# Fitting a nanobody to a hydrophobic face of a plant RRM domain

The chemical problem at this site was how to cover exposed leucines and aromatic rings while leaving partners for the backbone polar groups among them. The target was the RRM domain of Arabidopsis thaliana polypyrimidine tract-binding protein homolog 3, and the binder was a nanobody.

Target sequence: CTVLVSNLNADSIDEDKLFNLFSLYGNIVRIKLLRNKPDHALVQMGDGFQAELAVHFLKGAMLFGKRLEVNFSKH

Starting nanobody: EVQLVESGGGLVQAGGSLRLFCAASGFTLSDYFISWLRQAPGKRREWVALIISPDNINYADSVKDRFTISRDNAKNTVSLQMNSLKPEDTAIYFCARGEPVPQRGSLNPGPYWGQGTQVTVSS

Predicted starting complex, target first:
Amino acid sequence: CTVLVSNLNADSIDEDKLFNLFSLYGNIVRIKLLRNKPDHALVQMGDGFQAELAVHFLKGAMLFGKRLEVNFSKH
Amino acid sequence: EVQLVESGGGLVQAGGSLRLFCAASGFTLSDYFISWLRQAPGKRREWVALIISPDNINYADSVKDRFTISRDNAKNTVSLQMNSLKPEDTAIYFCARGEPVPQRGSLNPGPYWGQGTQVTVSS
Repeated sequence: CTVLVSNLNADSIDEDKLFNLFSLYGNIVRIKLLRNKPDHALVQMGDGFQAELAVHFLKGAMLFGKRLEVNFSKH
Repeated sequence: EVQLVESGGGLVQAGGSLRLFCAASGFTLSDYFISWLRQAPGKRREWVALIISPDNINYADSVKDRFTISRDNAKNTVSLQMNSLKPEDTAIYFCARGEPVPQRGSLNPGPYWGQGTQVTVSS
């Protein structure tokens, strides 16, 4: 149920922007911006289908001038 | 100009029904997925349902089997039929445009949604 988002624009992204973006695909359990990798975030969705939908529609999309990497998290 | 306008809200008794509408202007609804979200007082915005196509519709567990989303391409509207309403369904309801199917490649910096339409379910 958790999505790893990479290649974020660390200067422009925040938790609220991630919430507004991912909330279109389902319910969000939590969002974590990674302190050691500020261009990475974990977004836990309400179920696996919601996570699949988010990965499908957001992978490779441009956000704040950078092309998103969106994958399922193994953690 | 891209615009979404929600309507159809109101006061209804528990067990009753309402039909919400989302009218789009400035874009063709069938090129995008459309989500319904809701926000109850004191709570974060909650996803309710989405439609990508007539064959690809999904609902939150809390509304499954009671709510039906549909799209009218001729009127460029999406509707949400809400049956067997409960007091817990009381919220402001928003429709939002998602991004295009991935082959179109780009995201705008945030989803569009309007001011919403109030649904109040009394016991």

All structures and binding effects here were computed by a prediction model, not measured. Each mutant was compared with the template, meaning the best design up to that point. Numbering runs sequentially along each chain rather than by an antibody scheme, and every replacement was in the binder.

## 1. S106K

Ser106 in CDR3 only grazed the target's Met62. Predicted affinity fell with lysine, so the template was kept. Lys106 made similarly little contact, while binder Val101 left target Phe57 and binder Leu107 lost its backbone hydrogen bond to Met62. The long, charged side chain may have shifted the loop without contributing anything itself.

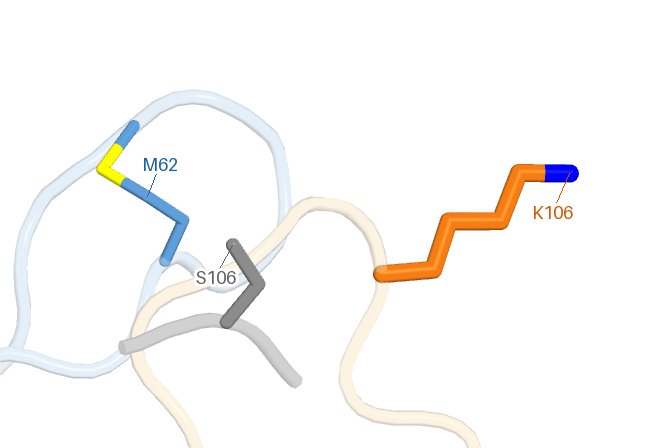
S106K beside target Met62, with the old binder laid onto the new pose, the old side chain gray, the new one orange and the target blue. In every panel, a dashed line is a polar contact in that particular model; a bond that most other predictions lack is treated as absent in the text.

## 2. A96I and L107Y

In CDR3, Ala96 brushed target Leu24, while Leu107 sat against target Leu21, Leu58 and Ala61 and paired its backbone with Met62. Predicted affinity fell sharply, and both replacements were dropped. The mutant could not be placed reliably on the target. Tyrosine may have been too bulky and polar for that aliphatic patch, although crowding by Ile96 was also possible.

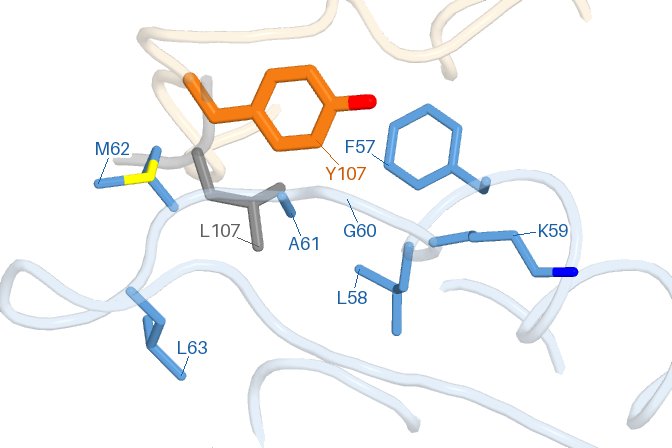
L107Y with the target stretch from Phe57 to Leu63.

## 3. N58F and P109G

Asn58 in CDR2 rested on target Phe49, and Pro109 in CDR3 on target Phe64. Predicted affinity held about level, leaving the template unchanged. Phe58 reached target Leu53 as well as Phe49, but Gly109 had no lasting contact. Binder Arg45 picked up target Phe19, while binder Leu50 lost Leu53. The gains and losses plausibly cancelled.

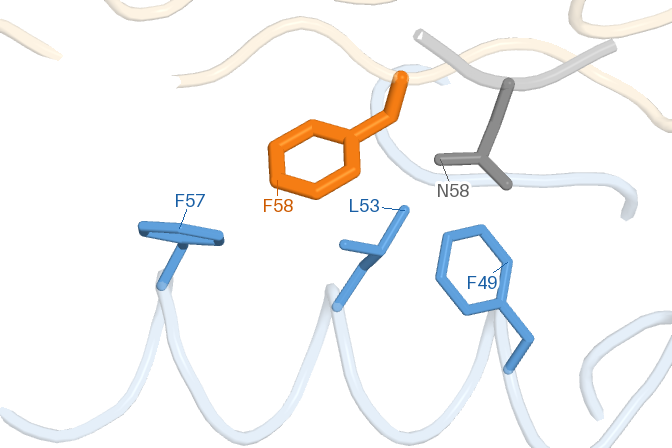
N58F with target Phe49, Leu53 and Phe57.

## 4. G98N and L107Q

Gly98 in CDR3 had no stable partner, whereas Leu107 covered target Leu21, Leu58 and Ala61. A large fall in predicted affinity ruled this mutant out, and no dependable binding geometry emerged. Burying glutamine's amide among hydrocarbons would cost it hydrogen bonds to water. Together with the tyrosine mutant, this suggested an aliphatic preference at 107, though neither replacement was tested alone.

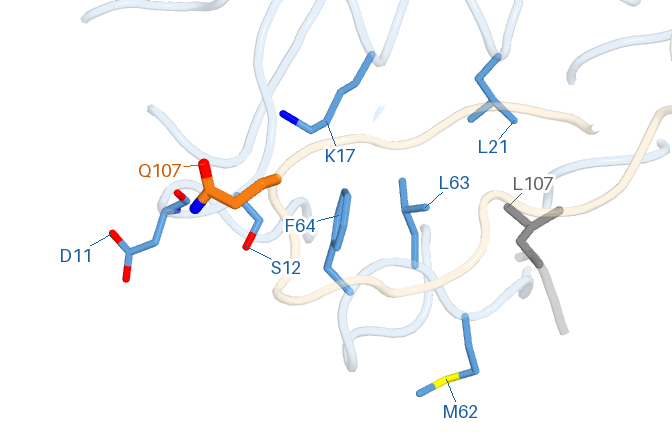
L107Q laid onto the template's pose, near target Lys17, Leu21, Met62, Leu63 and Phe64.

## 5. F33W and N108W

Phe33 in CDR1 lay against target Tyr25 and Phe57, and Asn108 in CDR3 made no persistent contact. With tryptophan at both positions, predicted affinity fell and the template stood. The modelled complex was too uncertain to assign contacts. Either indole ring might have needed more room than was available.

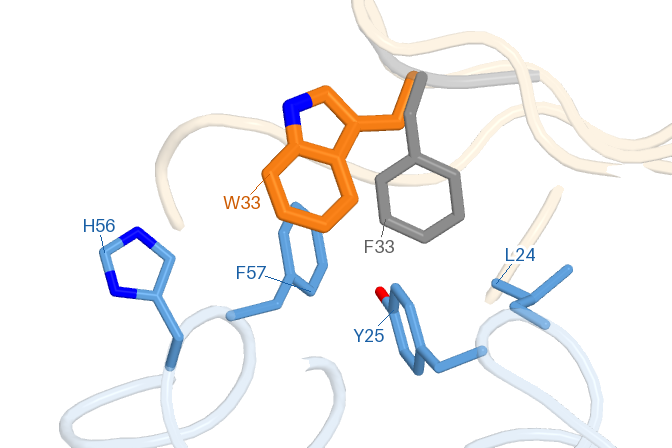
F33W with target Leu24, Tyr25, His56 and Phe57.

## 6. P100S

Pro100 in CDR3 made only glancing contact with target Phe57. Serine lowered predicted affinity and was not adopted. The nanobody's placement became uncertain, so contacts offered no explanation. Proline restricts backbone rotation, and removing it may have loosened the loop in this sequence context.

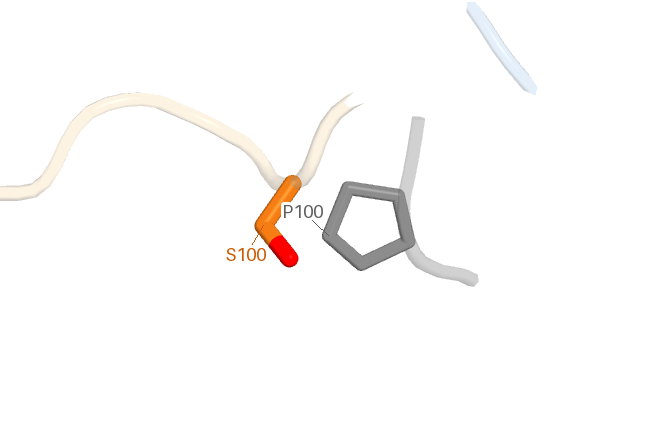
P100S laid onto the template's pose, with no target residue close enough to draw.

## 7. F33L, P100S and P109F

Binder Phe33 touched target Tyr25 and Phe57, binder Pro100 skimmed Phe57, and binder Pro109 leaned on target Phe64. Predicted affinity rose, and this mutant became the template.

Leu33 kept the same aromatic partners, Ser100 stayed peripheral, and Phe109 settled against target Leu63. Binder Ala96 closed in on target Leu24, although binder Trp47 let go of target Asn27 and binder Val101 left Phe57. Since P100S alone had been unfavorable, the gain probably came from a better fit at 33, a larger hydrophobic surface at 109, or the way the replacements worked together.

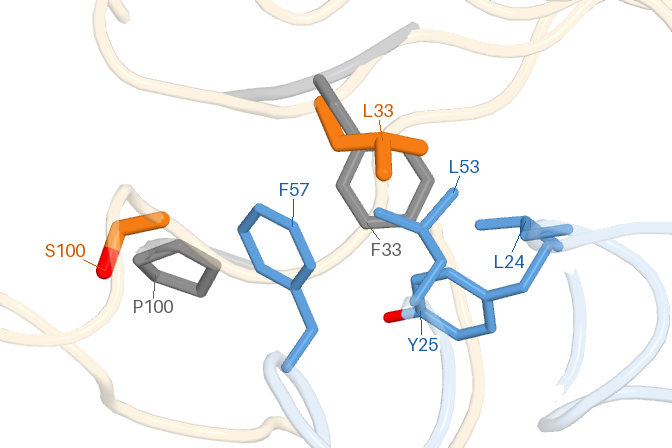
F33L and P100S with target Leu24, Tyr25, Leu53 and Phe57.

## 8. L33I and I52L

Leu33 contacted target Tyr25 and Phe57, and Ile52 in CDR2 also met Phe57. Exchanging these isomers made predicted affinity fall, so neither was retained. Both new side chains kept the old partners, leaving the loss unexplained by contacts. Isoleucine branches closer to the backbone than leucine, and that difference in shape may have mattered at either position.

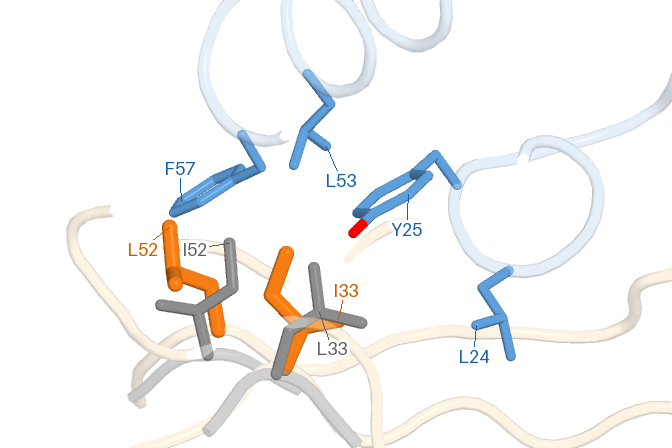
L33I and I52L with target Leu24, Tyr25, Leu53 and Phe57.

## 9. L50M, S100L and P102N

Leu50 in CDR2 nestled against target Tyr25 and Leu53. In CDR3, Ser100 grazed target Phe57 and Pro102 had no regular partner. Predicted affinity fell, and the mutant was set aside.

The new residues reproduced the old contact pattern. Binder Glu99 and Arg104 gained target Phe57 and His56, respectively, while binder Ala96 lost target Leu24. Those shifts gave no clear cause, though ordering a flexible methionine could have carried a cost.

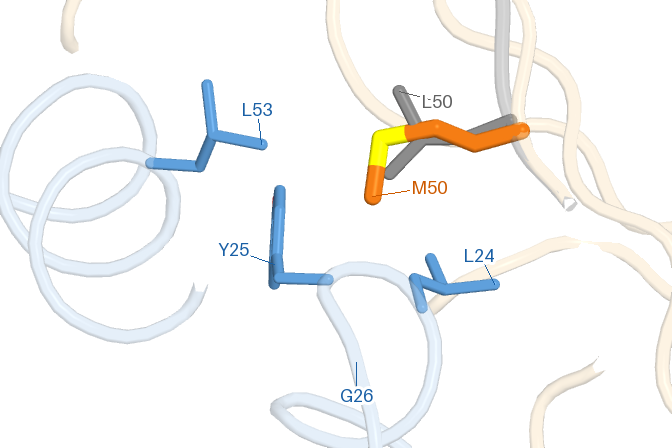
L50M with target Leu24, Tyr25, Gly26 and Leu53.

## 10. N56D

Asn56 in CDR2 just reached target Phe49. Predicted affinity was essentially unchanged, and asparagine stayed. Asp56 formed no lasting contact, suggesting that its charge could remain in water at the rim of the interface.

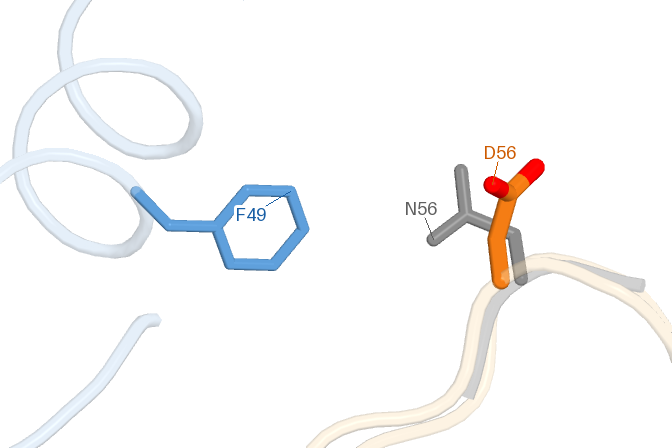
N56D beside target Phe49.

## 11. P111S

Pro111 in CDR3 sat on target Leu24. The replacement left predicted affinity about where it was and was not carried forward. Neither Ser111 nor binder Ala96 held on to Leu24, but binder Leu107 formed a backbone hydrogen bond with target Met62. That bond may have offset the lost packing.

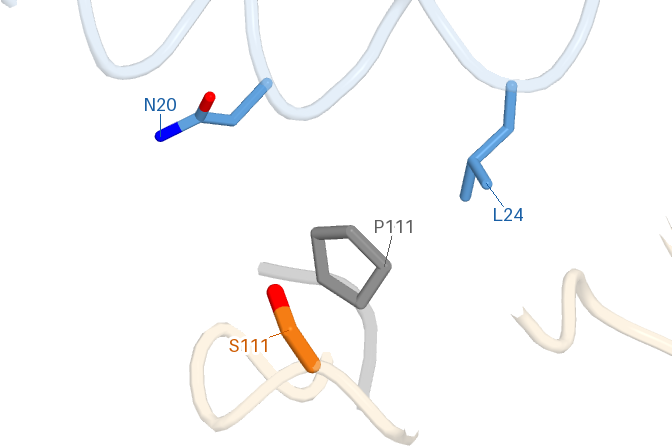
P111S with target Asn20 and Leu24.

## 12. E99G and G110P

Glu99 in CDR3 lightly touched target Tyr25, Phe57 and Leu58, while binder Gly110 had no steady partner. A rise in predicted affinity brought both replacements into the template.

The backbone of Gly99 now hydrogen-bonded to Tyr25. Binder Val101 and Gln103 met Phe57, and Gln103 also bonded to the backbone of target Lys59, although binder Ala96 lost target Leu24. Removing a carboxylate from hydrophobic surroundings may have let the loop approach. Pro110 made no stable contact but could have stiffened the loop, so the credit could not be divided.

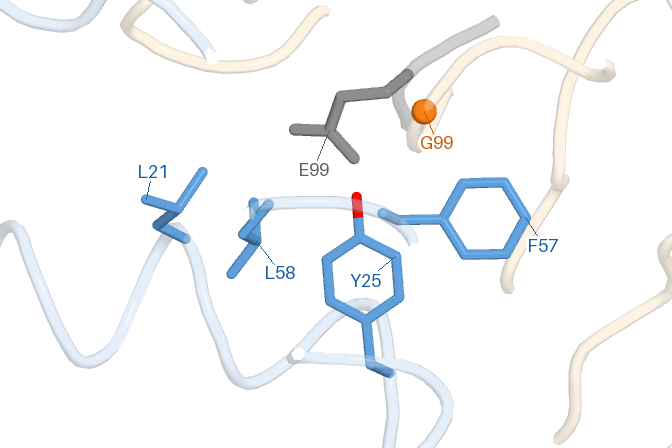
E99G with target Leu21, Tyr25, Phe57 and Leu58.

## 13. L107M and F109W

Leu107 occupied the target's Leu21, Leu58 and Ala61 patch, and Phe109 by now lay against target Lys17, Leu63 and Phe64. Predicted affinity fell, so both stayed as they were.

Trp109 took over the patch that Leu107 had held, leaving Met107 only brushing target Ala61 and Met62. Hydrogen bonds from binder Gln103 to target Lys59 and from binder Gly105 to Met62 disappeared. The patch remained covered, but apparently at the price of pulling the loop out of alignment.

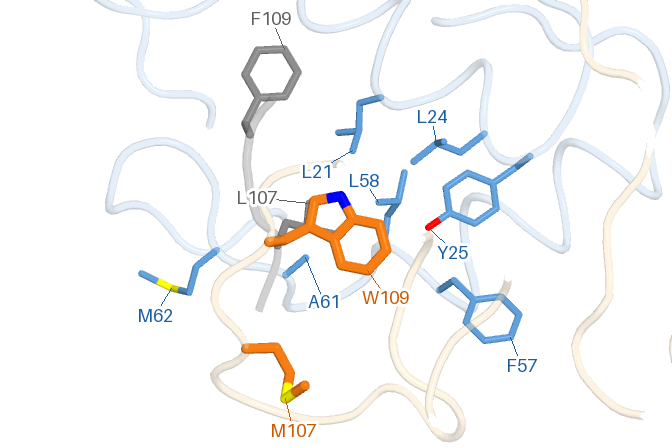
F109W and L107M near target Leu21, Leu58, Ala61 and Met62, with the old binder laid onto the new pose.

## 14. L33Y, G99R and F109V

Leu33 bridged target Tyr25 and Phe57, Gly99 bonded to Tyr25, and Phe109 covered target Lys17, Leu63 and Phe64. Predicted affinity fell steeply, and all three replacements were discarded.

Tyr33 kept only Phe57, Arg99 lacked glycine's hydrogen bond, and Val109 no longer reached Leu63. Binder Trp47 gained contacts with target Leu24, Tyr25 and Asn27, but binder Leu50 lost its packing and Gln103 its bond to target Lys59. Extra bulk near Tyr25 may have tilted the nanobody, though no single replacement could be blamed.

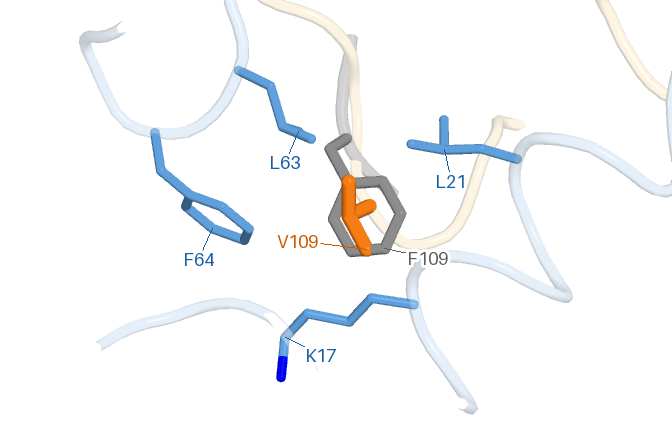
F109V with target Lys17, Leu21, Leu63 and Phe64.

## 15. L33I and Q103D

Leu33 lay on target Tyr25 and Phe57. Gln103 in CDR3 rested on Phe57 and hydrogen-bonded to the target backbone at Phe57 and Lys59. Predicted affinity fell, and the template was retained.

Ile33 kept its partners, but Asp103 disengaged and binder Gly105 lost its backbone bond to target Met62. Aspartate is shorter than glutamine and lacks its side-chain hydrogen bond donor, which could explain the loss. Ile33 also remained suspect, having appeared in an earlier unfavorable mutant.

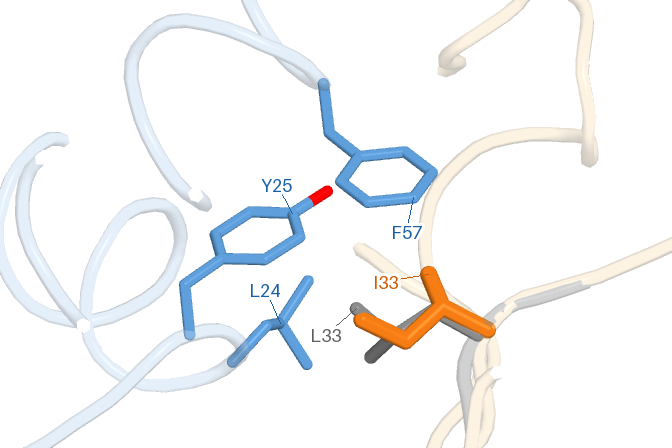
L33I with target Leu24, Tyr25 and Phe57.

## 16. P102E

Pro102 in CDR3 had no sustained contact with the target. With glutamate there, predicted affinity rose and the replacement was kept.

Glu102 found no partner either, but its neighbors rearranged. Binder Arg104 met target His56, Gly105 paired its backbone with target Phe57, and Leu107 reached target Leu63. Meanwhile, binder Val101 and Gln103 came off Phe57, and the bond to target Lys59 was lost. The benefit was probably indirect, perhaps from releasing proline's backbone constraint.

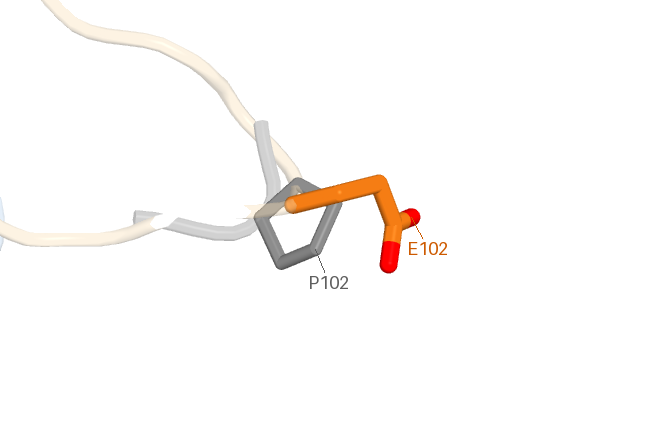
P102E, with no target residue close enough to draw.

## The resulting design and what the target favored

The last mutant was the best overall, with predicted affinity far above the start and a confidently modelled interface. It carried F33L, E99G, P100S, P102E, P109F and G110P.

Final nanobody: EVQLVESGGGLVQAGGSLRLFCAASGFTLSDYLISWLRQAPGKRREWVALIISPDNINYADSVKDRFTISRDNAKNTVSLQMNSLKPEDTAIYFCARGGSVEQRGSLNFPPYWGQGTQVTVSS

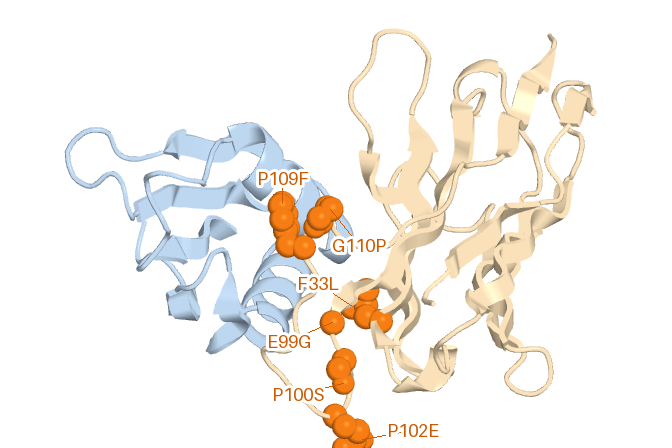
The final complex, with the target pale blue, the binder pale orange and side chains that differ from the start as orange spheres.

The predictions favored medium-sized aliphatic side chains at binder positions 33, 50 and 52, covering target Tyr25, Leu53 and Phe57. In CDR3 they favored Leu107 against target Leu21, Ala61 and Leu63, with Phe109 extending the cover to target Lys17 and Phe64. Glycines at 99 and 105 supplied backbone hydrogen bonds.

Unchanged binder residues completed the modelled interface. Arg44 formed salt bridges with target Glu15 and Asp16, Ser35 bonded to the backbone of target Leu24, and Leu37, Trp47 and Trp113 lay against target Ser23, Gly26 and Asn20, respectively.

The predictions argued against tryptophan, tyrosine or isoleucine at 33, arginine at 99, aspartate at 103, lysine at 106, tyrosine, glutamine or methionine at 107, and tryptophan or valine at 109. Of these, only Lys106 was tested alone, so the rest were tentative. Overall, they favored closely fitted hydrophobic side chains over sheer bulk, on a CDR3 loop able to bring its backbone up to the target.